# Fitting a nanobody to a mixed polar and hydrophobic site on a PAAR protein

This site on a PAAR repeat-containing protein from Burkholderiaceae asks a binder to handle two kinds of chemistry at once. Its loops carry charged and polar side chains, which need partners if they lose their water, while its strands expose valines, a methionine and a proline.

Target sequence: MKRFDIVKGDTTTAGGVVQRGDSGDLLNGREQAYENDPVMCPACGSVGVIKCDGPRHSMTGPDGRQAALSDDLCICKCEPHPKLIASQSTSYTEV

Starting nanobody (VHH) sequence: EVQLVESGGGVVQPGGSLRLSCAASGFTVSENAMYWYRQAAGIERELIASIYDDGDTYYVDSVKGRFTISRDNSENTMYLQMNSLRAEDTGLYYCAAIDLDRVYDDGGPADLYWGQGTLVTVSS

All structures and effects on binding described here were computational judgments of a predicted interface, not measurements. Numbering is sequential along each chain and follows no antibody scheme.

At the start, the nanobody's CDR2 faced the target's Lys8, Gln19 and Arg20, while CDR3 reached from Arg20 across Val47 to Lys77. Each trial was made on the working design, meaning the best one up to that point.

## Around the target's Gln19 and Met40

Trial 1, Y35W/L112Q, ranked worse than the starting design. In CDR1, Tyr35 had hydrogen-bonded to target Gln19, and in CDR3, Leu112 had grazed target Met40, Gly45 and Val47. The variant could not be placed reliably. Either the bulkier ring or a polar amide beside nonpolar surface may have been responsible.

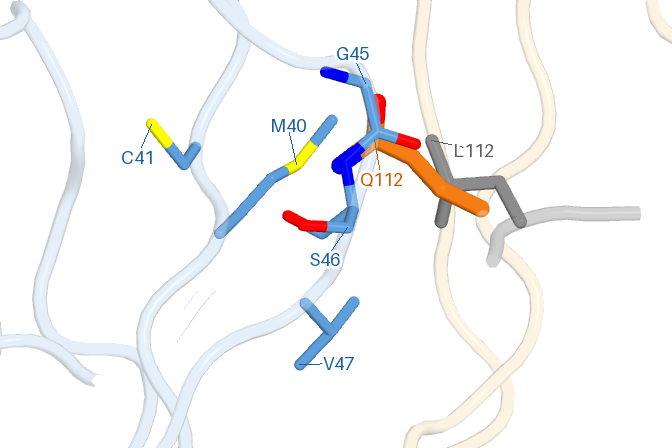
L112Q beside target Met40, Gly45 and Val47, with the old side chain gray, the new one orange and target residues blue. These views use one predicted model apiece and draw its polar contacts as dashes; some don't hold up in repeat predictions, and the text doesn't count them.

Trial 2, Y35H/A110Y, left the ranking essentially unchanged. His35 rested on target Met40 in place of Gln19. Tyr110 kept the backbone hydrogen bond to target Val47 and added packing there, while binder Tyr104 lost touch with target Asn36. Gains and losses may have cancelled, and the starting sequence remained the working design.

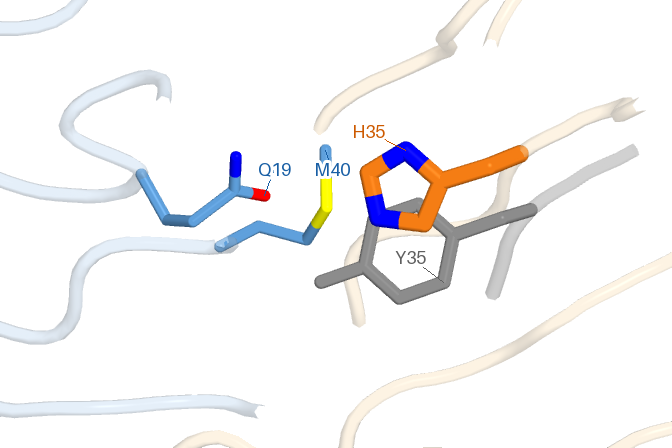
Y35H with target Gln19 and Met40.

## The lysine flanks of the site

With D56F in trial 3, the modelled interface deteriorated. Asp56 in CDR2 had formed a salt bridge with target Lys8, which phenylalanine cannot do. No dependable binding mode emerged, plausibly because that charge pair helped locate the loop.

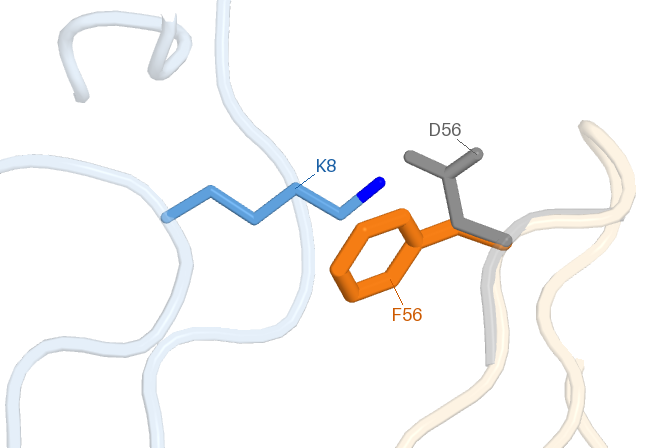
D56F near target Lys8, with the variant laid onto the earlier design's pose.

Trial 4, P109M, came out behind in the prediction. Pro109 in CDR3 had lain against target Ile75, Cys76 and Lys77, and the variant's position was uncertain. Methionine is also nonpolar, so proline's compact shape or its restraint on the backbone may have been what mattered.

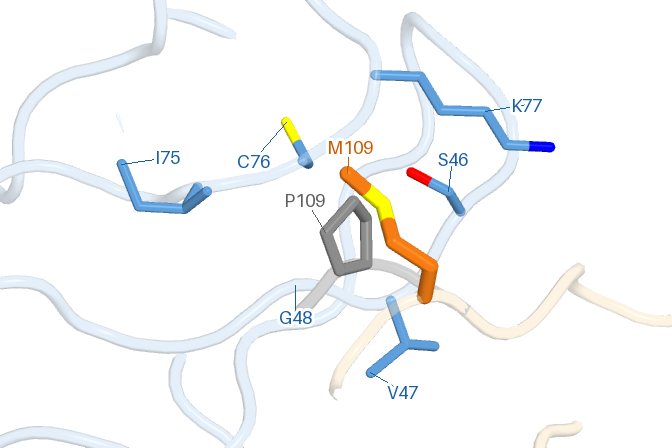
P109M with target Val47, Ile75, Cys76 and Lys77.

## The loops around the target's Gln19 and Arg20

Y52F, in trial 5, ranked about level with the working design and was not kept. In CDR2, Phe52 covered target Lys8 and Gln19 just as tyrosine had. Binder Leu112 gained contact with target Val47, while binder Tyr104 drew away from target Asn36 and Asp37. The Tyr52 hydroxyl had no hydrogen bond to the target in this pose, which probably made it dispensable.

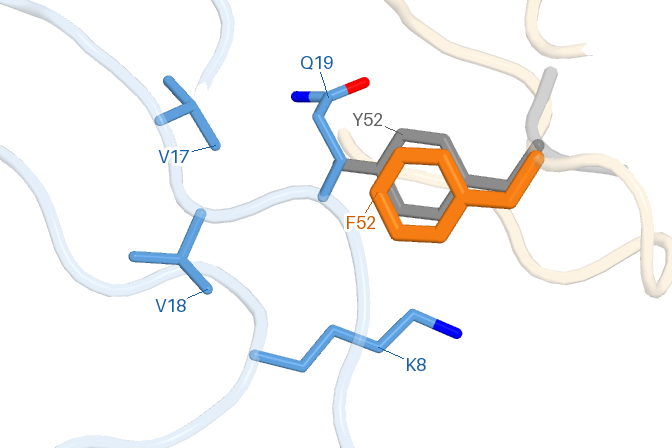
Y52F with target Lys8, Val17 and Gln19.

In trial 6, D101E/D105S increased predicted affinity greatly and became the working design. In CDR3, Asp101 had formed a salt bridge with target Arg20, yet Glu101 made no lasting target contact, and neither residue at 105 did.

The gains appeared in CDR2, where Ser50 and Tyr52 now hydrogen-bonded to target Gln19 and Tyr52 leaned on Arg20. Binder Tyr35 gave up its bond to Gln19, and binder Asp54 lost both its salt bridge to target Lys8 and its unfavorable closeness to target Glu31. Releasing Arg20 from CDR3 may have let the interface settle differently, but neither replacement was tested alone.

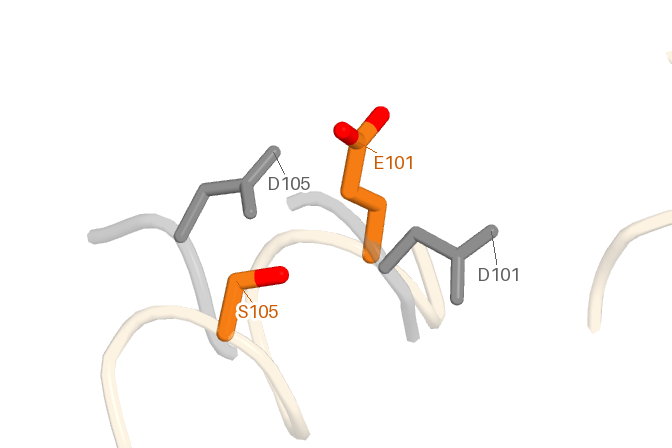
D101E/D105S with the old binder laid onto the new pose and no target residue near enough to draw.

Trial 7, Y58E/D111Y, ranked far worse than this new working design. Tyr58 in CDR2 had rested on target Lys8 and Val17, and Asp111 in CDR3 had paired with target Lys77. The prediction found no convincing arrangement for the variant. An aromatic surface and a salt bridge disappeared together, so their shares of the loss are unknown.

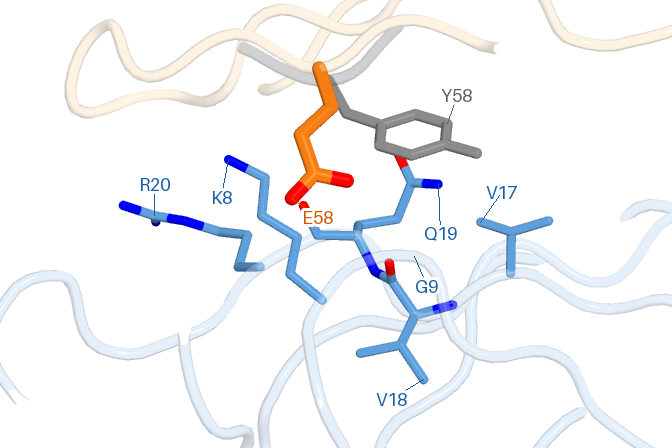
Y58E near target Lys8 and Val17, with the variant laid onto the earlier design's pose.

Trial 8 repeated Y52F, and predicted affinity decreased sharply. Binder Tyr52 by now hydrogen-bonded to target Gln19 and lay against Gln19, Arg20 and Pro38. Without its hydroxyl, the nanobody had no trustworthy pose. The contrast with trial 5 suggests that the hydroxyl became valuable once it had a partner.

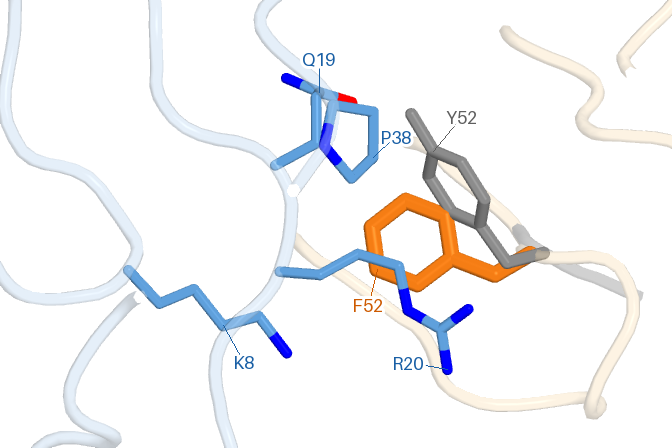
Y52F near target Gln19, Arg20 and Pro38, with the variant superposed on the earlier design's pose.

The Y104K variant of trial 9 was predicted to bind much more weakly. Tyr104 in CDR3 had only brushed target Arg20, Asn36 and Pro38, yet the variant could not be positioned with confidence. A positive charge near Arg20 could have contributed, as could loss of the ring, but such light contacts explain little.

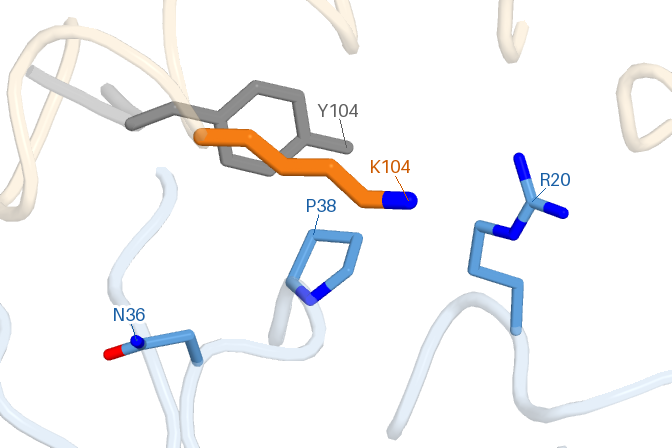
Y104K with target Arg20, Asn36 and Pro38.

Trial 10 combined Y52F/Y104R and came out far behind in the prediction. It removed both the hydroxyl that bonded to target Gln19 and the ring near target Arg20, and no reliable complex emerged. Because Y52F alone had already been very costly, this said little about arginine itself.

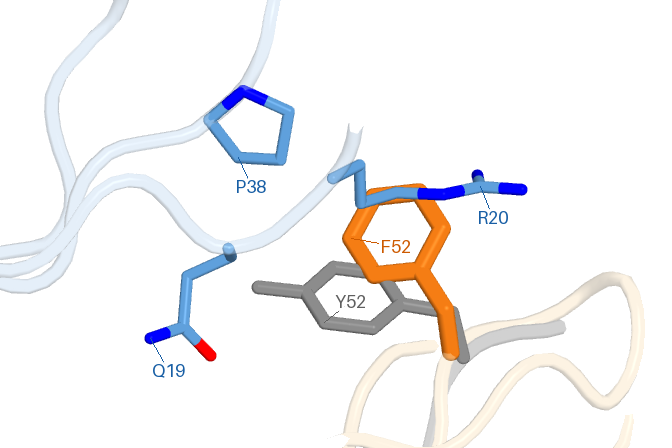
Y52F beside target Gln19, Arg20 and Pro38, with the variant laid onto the earlier design's pose.

## The target's Val47 strand and the polar patch

With I98V in trial 11, the modelled interface improved, and the replacement was carried forward. At the base of CDR3, Val98 sat against target Val47 as isoleucine had. A branched side chain one carbon smaller may have fitted more easily, though the unchanged contacts did not explain the gain.

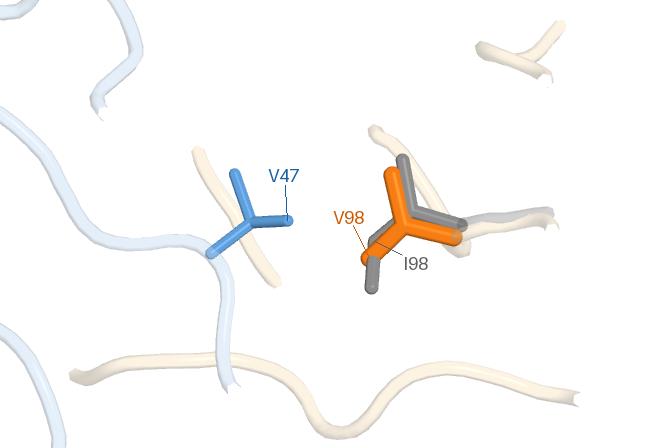
I98V with target Val47.

Trial 12, D56W, ranked far worse. Binder Asp56 had been bridging to both Lys8 and Arg20 of the target, despite the nearby negative charge of Glu31. Trp56 merely lay against target Lys8 and Gly9. Binder Asp54 switched from Arg20 to Lys8, approaching Glu31, while binder Ser50 lost its bond to Gln19 and framework Leu47 left target Met40. Added packing, including binder Tyr104 on Arg20, apparently could not compensate for the disturbed polar network.

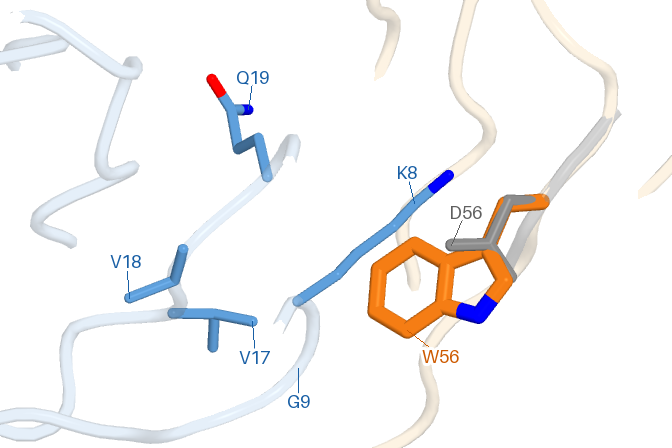
D56W near target Lys8 and Gly9, with the old binder laid onto the new pose.

Predicted affinity decreased steeply with Y104S in trial 13. The binder's tyrosine had only skimmed the target, and serine made no persistent contact. Farther off, binder Tyr52 lost its bond to target Gln19, and binder Asp56 its bridge to target Arg20. Since neutral serine fared badly as lysine had, charge alone cannot account for this position. The ring may support the interface indirectly.

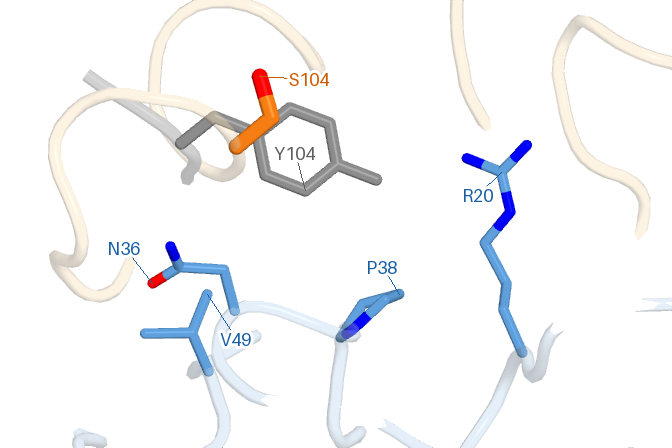
Y104S with target Arg20, Asn36, Pro38 and Val49.

Trial 14 put Y52F into the Val98 design, and the modelled interface deteriorated. Phe52 preserved the packing on target Gln19, Arg20 and Pro38, losing only the hydrogen bond to Gln19. This was the cleanest evidence that the bond itself contributed.

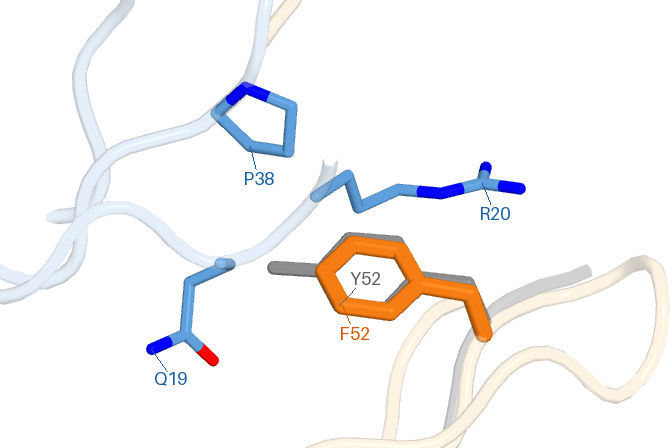
Y52F with target Gln19, Arg20 and Pro38.

V103L, in trial 15, was predicted to bind more tightly and joined the working design. In CDR3, Val103 had touched only target Val47, whereas Leu103 also reached Gly48 and Val49. The longer side chain probably buried more of this nonpolar strand.

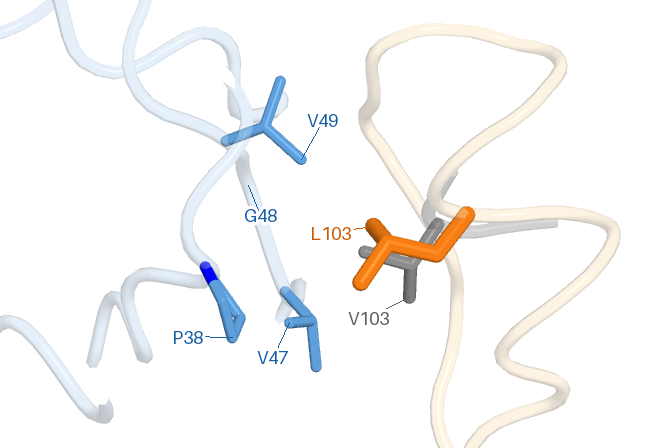
V103L with target Pro38, Val47, Gly48 and Val49.

Trial 16, Y35W/D56Y, fell far behind in the prediction. Binder Trp35 kept contact with target Met40 and added packing and a hydrogen bond to Gln19. Binder Tyr56 lay against target Arg20 and Glu31, hydrogen-bonding to the latter. However, the Asp56 salt bridges were gone, as were the links from binder Tyr52 to Gln19 and binder Asp53 to Arg20. The new bonds seemingly did not repay those losses, although the two replacements cannot be separated here.

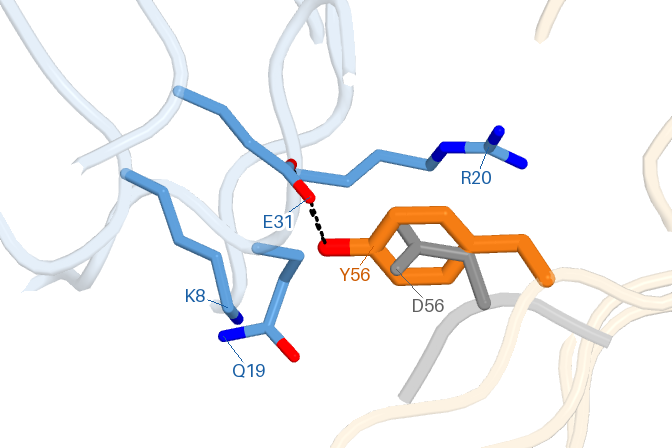
D56Y with target Lys8, Gln19, Arg20 and Glu31.

## The whole interface

The best design came from trial 15. It carried I98V/D101E/V103L/D105S and ranked far better than the start, with a confidently predicted interface.

Final sequence: EVQLVESGGGVVQPGGSLRLSCAASGFTVSENAMYWYRQAAGIERELIASIYDDGDTYYVDSVKGRFTISRDNSENTMYLQMNSLRAEDTGLYYCAAVDLERLYSDGGPADLYWGQGTLVTVSS

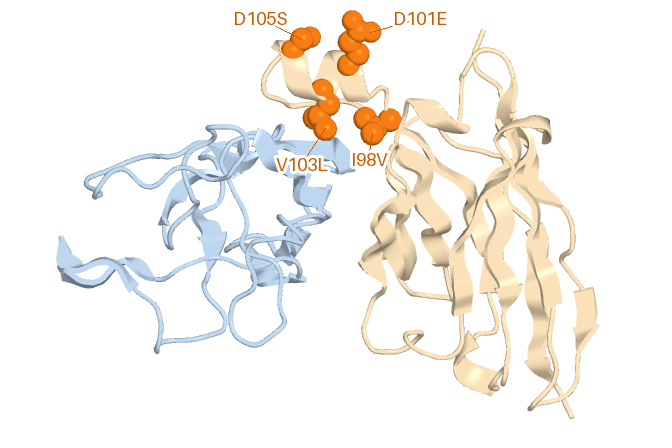
The final complex, with the target pale blue, the binder pale orange and side chains that differ from the start as orange spheres.

On the polar side, the predictions favor binder aspartates at 53, 54 and 56 around target Arg20, with Asp56 also reaching Lys8. They favor hydroxyls at binder positions 50 and 52 for target Gln19, and the best design kept Tyr58 over target Lys8 and Val17.

On the nonpolar side, they favor carefully sized aliphatic residues, with binder Val98 against target Val47 and binder Leu103 along Val47 to Val49. Binder Tyr35, Tyr37, Leu47 and Leu112 surrounded target Met40. The backbone of binder Ala110 bonded to target Val47, while binder Pro109 and Asp111 met target Lys77. The binder's Glu101 and Ser105 were favored as a pair, despite having no steady target contact.

The predictions argue against aromatics at binder position 56, methionine for Pro109, and removing the Tyr52 hydroxyl once it has a partner. They also favor keeping Tyr104, which mattered far more than its light contacts suggested.